# Fitting a nanobody to the small subunit of Replication protein A

A tyrosine sits in a helix of the Daphnia Replication protein A 14 kDa subunit, amid a largely hydrophobic patch. This run explored mutations in a nanobody facing that patch. The structures and binding changes described here are computational predictions, not observations.

Target: MQYPVKSSIRVIGTMLLAREYDNKDVCIMGYPQEVASNGRQFLLKTTDQKNIQVVLSQPIGEHLDGMVQVRGKFDGQRIQAESYNLLLPELTGDFDDNTYNEAVKFLSK

Starting nanobody: DVQLVESGGGLVQPGGSLRLSCAASESIAGMKSLAWYRQGPGEQRELVAVILTGDLPLYADSVKGRFTISRDNAKNMVYLLMSNLRPEDTAVYYCNRFNATPWGQGTQVTVSS

Computed backbone of the complex, before any changes:
Amino acid sequence: MQYPVKSSIRVIGTMLLAREYDNKDVCIMGYPQEVASNGRQFLLKTTDQKNIQVVLSQPIGEHLDGMVQVRGKFDGQRIQAESYNLLLPELTGDFDDNTYNEAVKFLSK
Amino acid sequence: DVQLVESGGGLVQPGGSLRLSCAASESIAGMKSLAWYRQGPGEQRELVAVILTGDLPLYADSVKGRFTISRDNAKNMVYLLMSNLRPEDTAVYYCNRFNATPWGQGTQVTVSS
């Protein structure tokens, strides 16, 4: 099934910290950490090892173990997430964070 | 070392479709990244699409939603399905591992009415 995908800009942590994507819809990958007790926030350790806070509109209904892809608006400090996708460890076991980071940077030029 | 031979280019009208193919001389199953680049007249070569570990595709903004990269490890092939082609997509298209040399001869795509 194919359905409409909201336009978002694929980024890595360094790109957000450079403040070039404030108030933009972004897509970013990383590893969830420090999930808040209410399930409405977590810290994302990005593929390039930056810490970006993610805020959710609905509490997390599942255990976040492994890599996720988050889509949402970056407000300059945190990502106001519209959605996330949990990528199972067997699908990400060979994932090369460094190559991913270089490809994202190259494509943003 | 690895030779990648591009094919499938041609002349097509705006709005048309083409599928480019890239045949590898060695197994691509262990290659973590495979990419399509293009170079228009008088321009620098630019990355169009890359397929990474786990068959994760990434695209330049100019082609998102119109181009699809894929790989077939069993056939040692990389593909670029191009849809809704525009005159600005006119270029020589090259296949390579991401950030690798040398380059093949490429395959010409011309989008013109």

Numbering is sequential along each chain, with no antibody scheme. The tyrosine is the target's Tyr100, and the starting nanobody met it with three CDR2 leucines: Leu52, Leu56 and Leu58. Each design was built on and compared with the template, the best sequence so far.

## 1. Ser33Asp/Phe98Tyr

The nanobody's Ser33, in CDR1, grazed target Thr99, while Phe98, in CDR3, lay against the target's helical Glu102, Ala103 and Phe106. The modelled interaction weakened. Both new side chains packed on Thr99, but Tyr98 lost all three of the phenylalanine's partners. That loss may have mattered, although the aspartate could share the blame.

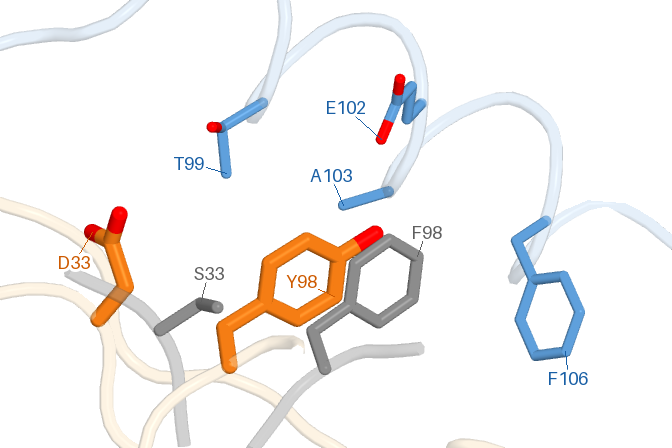
Phe98Tyr and Ser33Asp near target Thr99, Glu102, Ala103 and Phe106, with old side chains gray, new ones orange and target residues blue. Dashes in these pictures mark polar contacts in a single prediction; the text follows the consensus of the predictions, so the two can differ.

## 2. Phe98Ile

Here the same ring, resting on target Glu102, Ala103 and Phe106, was replaced alone. The modelled interaction was weaker. Ile98 reached only target Thr99, suggesting that a short, branched side chain could not cover the helix as the flat ring had.

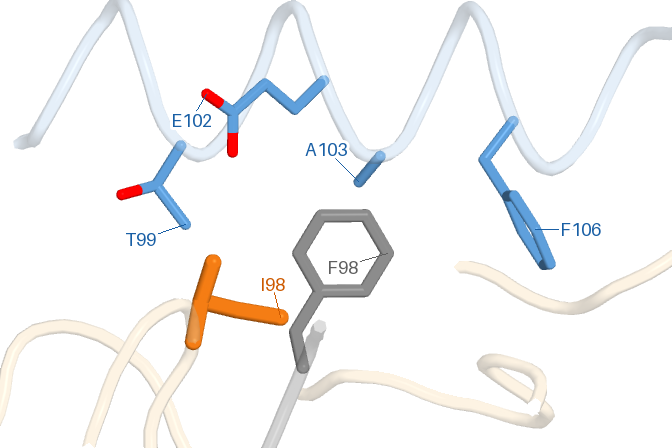
Phe98Ile beside target Thr99, Glu102, Ala103 and Phe106.

## 3. Leu52Tyr

The nanobody's Leu52 packed against target Tyr100. With tyrosine in its place, the modelled interaction became far weaker. No reliable pose emerged, so contacts cannot explain why, though burying a hydroxyl may have been costly.

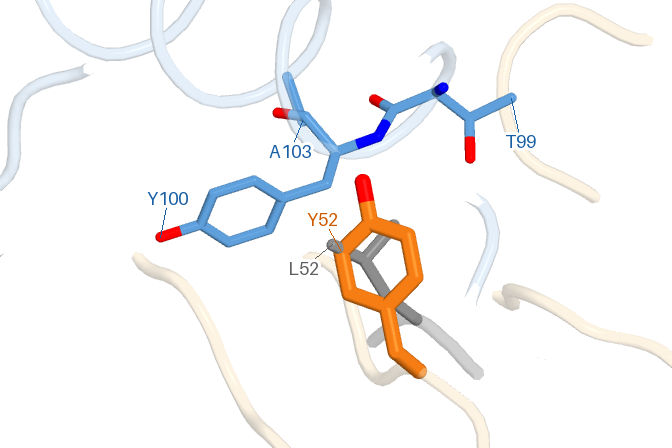
Leu52Tyr with target Thr99, Tyr100 and Ala103.

## 4. Leu52Arg

The leucine touching target Tyr100 next became a long, positively charged residue. This weakened the modelled interaction sharply and left the pose uncertain. A charge is plausibly hard to accommodate against such a nonpolar surface.

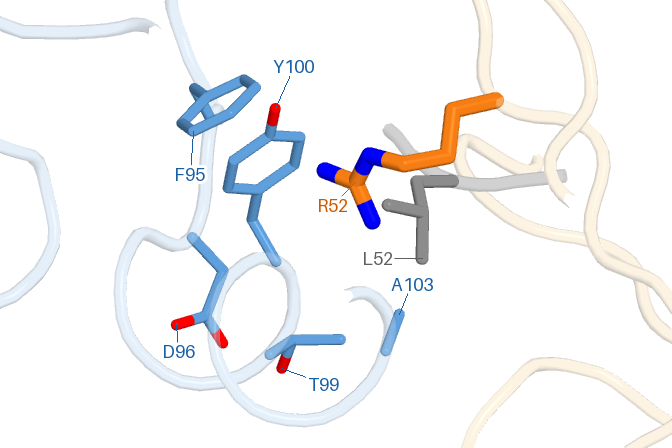
Leu52Arg among target Phe95, Asp96, Thr99, Tyr100 and Ala103.

## 5. Leu52Phe/Pro57Ala

Leu52's one partner was target Tyr100, and Pro57, also in CDR2, had no steady contact. The modelled interaction grew stronger, and this design became the template.

Phe52 spanned target Phe95, Thr99 and Tyr100, while Ala57 made no steady contact. Nanobody Lys32 gained target Asp94, and nanobody Thr53 drew back from Phe95. A nonpolar ring bridging two target aromatics is an appealing explanation, but removing the proline may also have helped the loop settle.

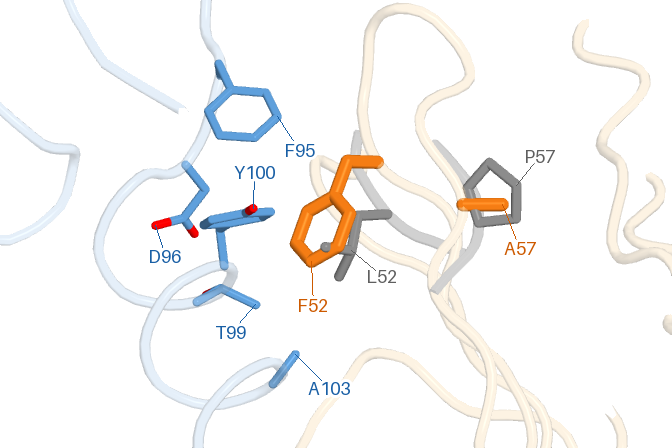
Leu52Phe and Pro57Ala, shown with target Phe95, Thr99 and Tyr100.

## 6. Leu56Ile

The nanobody's Leu56 touched target Met29, on a strand, along with Phe95 and Tyr100. Its isomer strengthened the modelled interaction and was carried forward.

Ile56 kept Met29 and Phe95 but traded Tyr100 for target Leu87. Nanobody Phe52 and Leu58 both gained target Ala103, and Leu58 added Val104. Branching closer to the backbone apparently let the neighbouring residues sit more snugly against the helix.

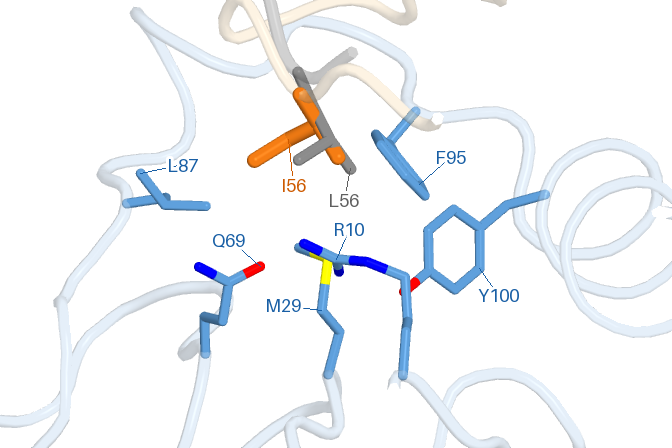
Leu56Ile near target Met29, Leu87, Phe95 and Tyr100.

## 7. Phe52Ala/Asn99Met

Phe52 now covered target Phe95, Thr99, Tyr100 and Ala103, whereas the nanobody's Asn99, in CDR3, only brushed target Glu102. The modelled interaction came out much weaker. Neither new residue held a steady contact, and nanobody Ile56 lost Phe95. Nanobody Val50 and Thr53 picked up contacts, but probably could not make up for the missing ring. The methionine's effect was not isolated.

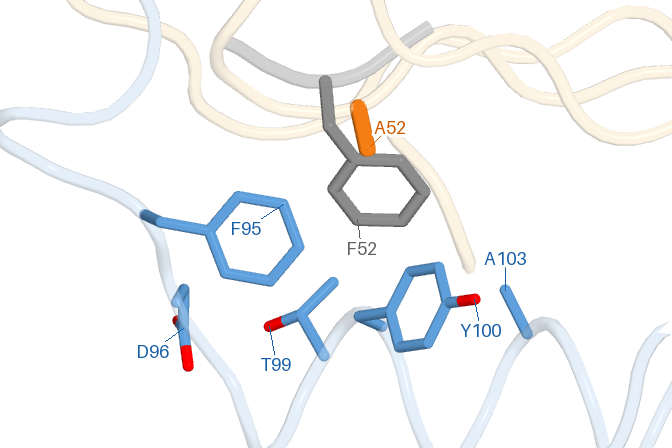
Phe52Ala facing target Phe95, Thr99, Tyr100 and Ala103.

## 8. Ser33Asn/Ala100Gly

Ser33 lightly touched target Thr99, and the nanobody's Ala100, in CDR3, had no stable partner. Together these mutations made the modelled interaction stronger, giving a new template. Asn33 still only grazed Thr99 and Gly100 had no steady contact, so the contacts do not explain the gain.

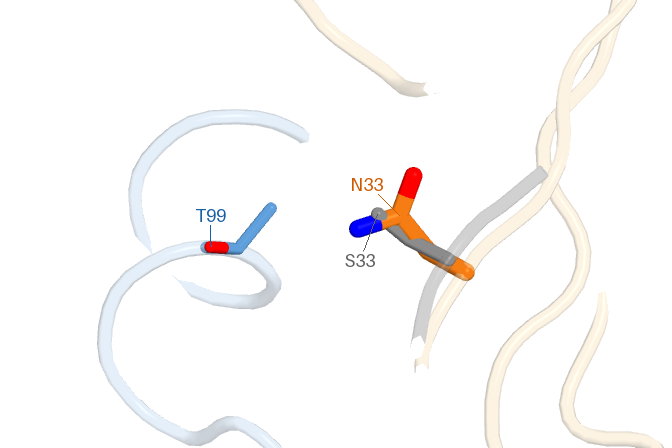
Ser33Asn next to target Thr99.

## 9. Ile56Phe/Phe98Asn

Ile56 rested on target Met29, Leu87 and Phe95, and Phe98 on target Thr99, Glu102, Ala103 and Phe106. Replacing both weakened the modelled interaction.

Asn98 and nanobody Asn33 hydrogen-bonded to target Thr99, and Asn33 also to Asp96. However, position 98 lost its other partners, Phe56 swapped Leu87 for Tyr100, and the helix contacts gained in design 6 vanished. The new hydrogen bonds seemingly did not repay the lost packing.

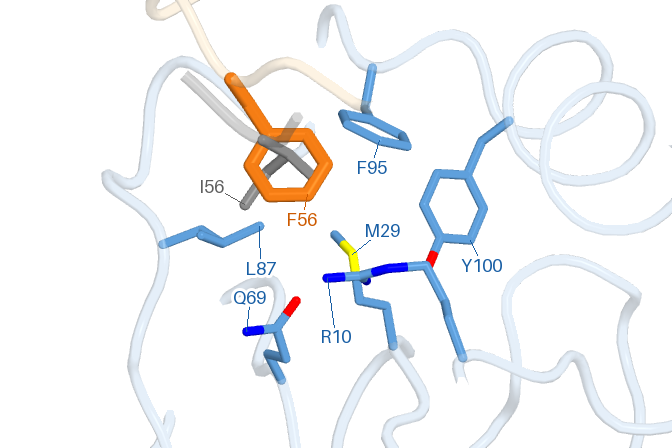
Ile56Phe near target Met29, Leu87, Phe95 and Tyr100.

## 10. Gly54Ala

Gly54, in CDR2, skimmed target Leu91. Adding a methyl left the modelled interaction about the same, and the template stood. Ala54 did pack on Leu91, but this small contact evidently added little.

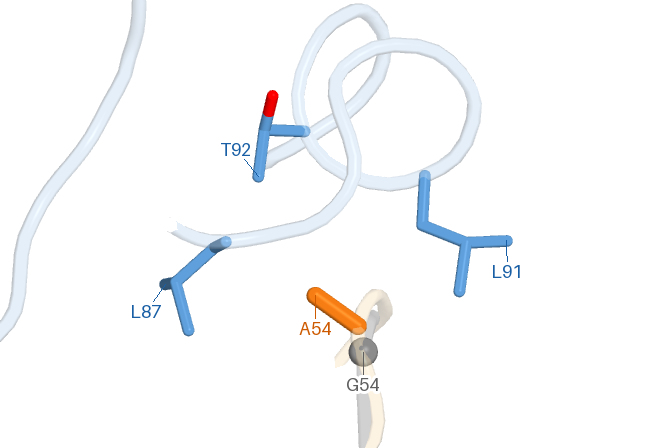
Gly54Ala beside target Leu87, Leu91 and Thr92.

## 11. Ile56Leu/Gly100Ala

These mutations restored two starting residues, replacing the isoleucine on target Met29, Leu87 and Phe95 and a glycine without steady contacts. A weaker modelled interaction followed. Leu56 returned from Leu87 to Tyr100, while nanobody Phe52 lost target Ala103 and Leu58 lost both Ala103 and Val104. This mirrored design 6, pointing to position 56, though the alanine may have contributed.

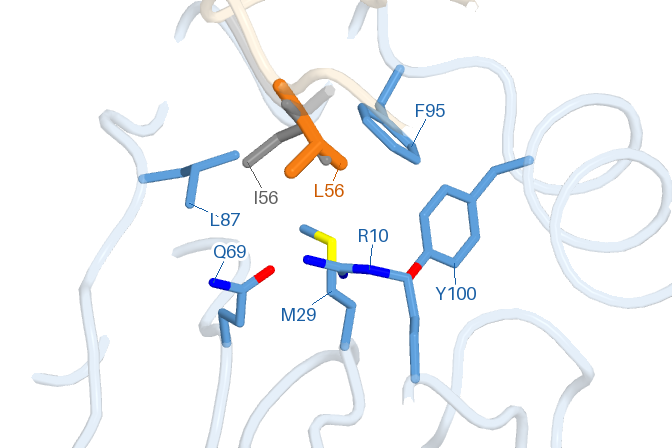
Ile56Leu with target Met29, Leu87, Phe95 and Tyr100.

## 12. Phe52Leu/Ala57Gln

Phe52 lay across target Phe95, Thr99, Tyr100 and Ala103, and Ala57 just reached target Arg10. The modelled interaction weakened greatly. Leu52 retained only Tyr100, and Gln57 had no steady partner. Nanobody Leu58 also lost target Ala103 and Val104, and Lys32 lost Asp96. The ring may have braced its neighbours, although the glutamine's role cannot be separated.

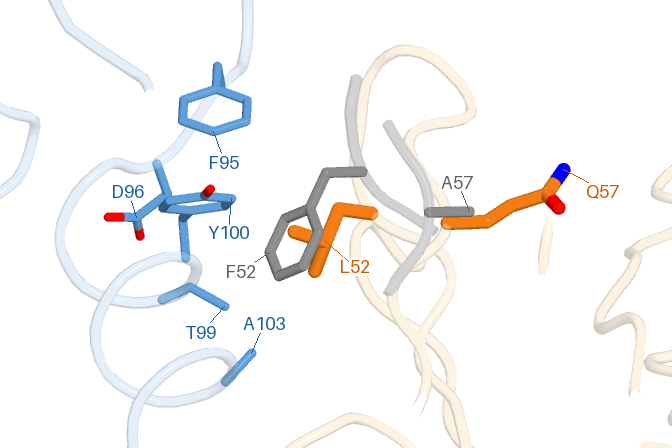
Phe52Leu and Ala57Gln, shown with target Phe95, Thr99, Tyr100 and Ala103.

## 13. Thr53Leu/Tyr59Val

In CDR2, Thr53 made glancing contact with target Leu91, Asp94 and Phe95, as Tyr59 did with target Leu107. The modelled interaction hardly changed, and neither mutation was kept. Leu53 packed on target Thr92 and Asp94, polar partners that probably offered a leucine little, while Val59 still grazed Leu107.

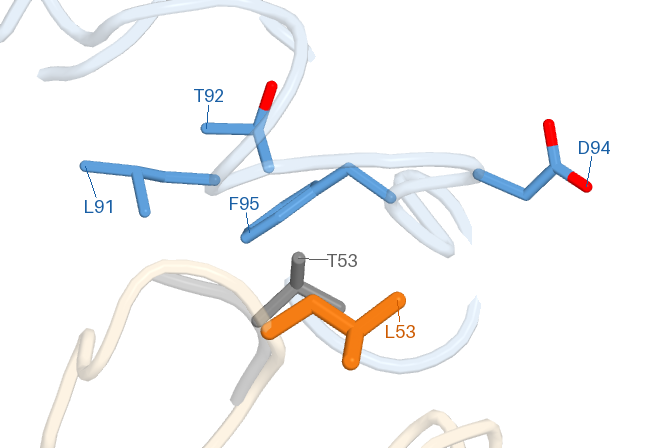
Thr53Leu near target Leu91, Thr92, Asp94 and Phe95.

## 14. Tyr59Val

The tyrosine brushing target Leu107 was now changed by itself. The modelled interaction held roughly steady, as did that light contact, and the template stayed. Position 59 appeared peripheral, and by comparison Thr53Leu had probably been near neutral too.

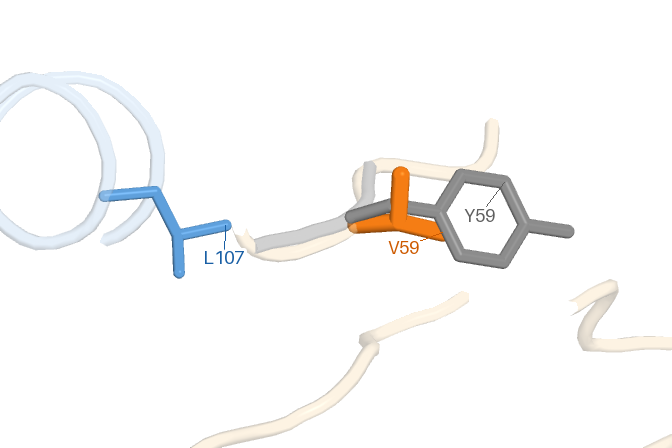
Tyr59Val beside target Leu107.

## 15. Phe52Leu/Phe98Arg

These two nanobody rings shared target Thr99 and Ala103, with Phe52 also covering Phe95 and Tyr100, and Phe98 covering Glu102 and Phe106. Without them, the modelled interaction was far weaker. No dependable pose remained to explain it, but shrinking one hydrophobic anchor and charging the other was a likely cause.

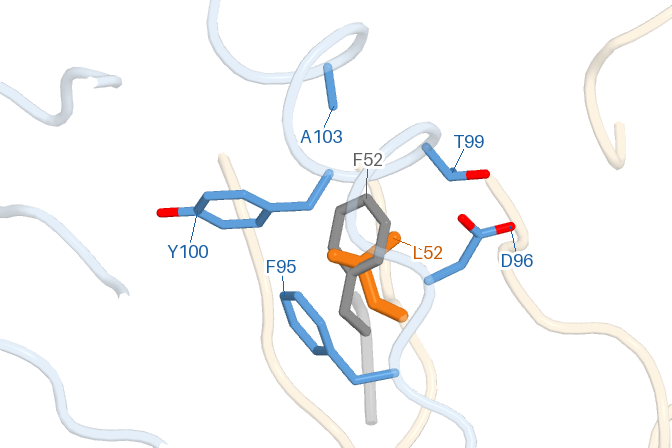
Phe52Leu among target Phe95, Thr99, Tyr100 and Ala103.

## 16. Phe52Tyr/Phe98Leu

The same pair, spanning the target from Phe95 to Phe106, received a hydroxyl-bearing ring and an aliphatic side chain. The result was a much weaker modelled interaction.

Tyr52 packed on target Phe95, Thr99 and Tyr100 and hydrogen-bonded to the backbone of the latter two, but lost Ala103. Leu98 merely grazed Thr99 and Ala103. Both mutations may have hurt, since tyrosine at 52 had also fared poorly alone in design 3.

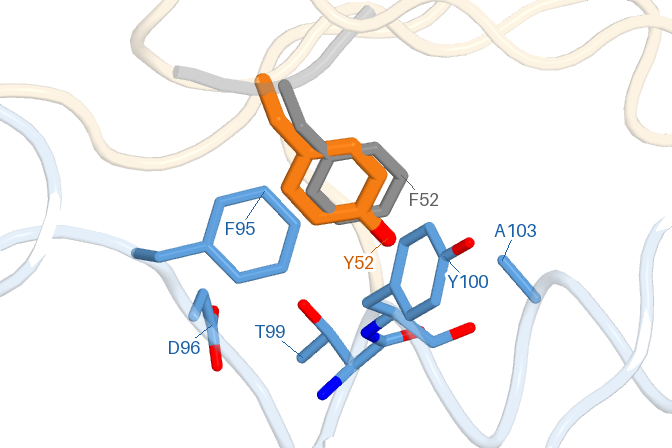
Phe52Tyr with target Phe95, Thr99, Tyr100 and Ala103.

## What this target wants

The best sequence was design 8, carrying Ser33Asn/Leu52Phe/Leu56Ile/Pro57Ala/Ala100Gly. Its modelled interaction was far stronger than the starting nanobody's, with a confidently predicted interface.

Final nanobody: DVQLVESGGGLVQPGGSLRLSCAASESIAGMKNLAWYRQGPGEQRELVAVIFTGDIALYADSVKGRFTISRDNAKNMVYLLMSNLRPEDTAVYYCNRFNGTPWGQGTQVTVSS

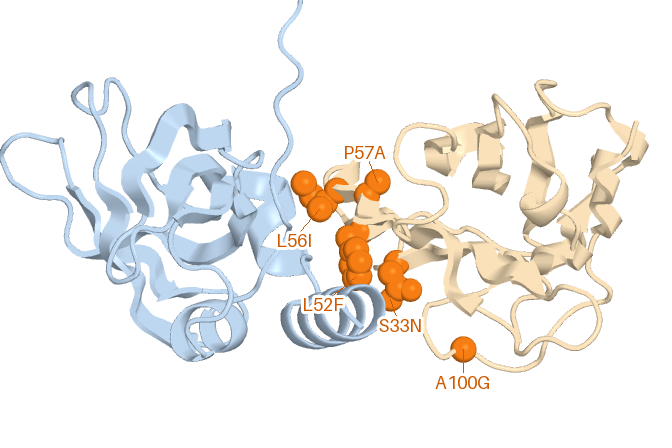
The final complex, with the target pale blue, the nanobody pale orange and side chains that differ from the start as orange spheres.

The predictions favor close hydrophobic packing built around two nanobody phenylalanines. Phe52 covers target Phe95, Thr99, Tyr100 and Ala103, and Phe98 continues along the helix to Glu102 and Phe106. At position 56, they favor isoleucine, which fits against target Met29, Leu87 and Phe95.

Three unmutated nanobody residues complete the interface. Leu58 lies on target Arg10, Tyr100, Ala103, Val104 and Leu107, framework Leu47 on Phe106 and Leu107, and Lys32 on Asp94 and Asp96. Asn33, Ala57 and Gly100 arrived in favorable pairs, with their individual value unresolved, while positions 53, 54 and 59 tolerated the changes tried.

The predictions argue against smaller, charged or hydroxyl-bearing replacements for either phenylalanine, and against trading their packing for hydrogen bonds.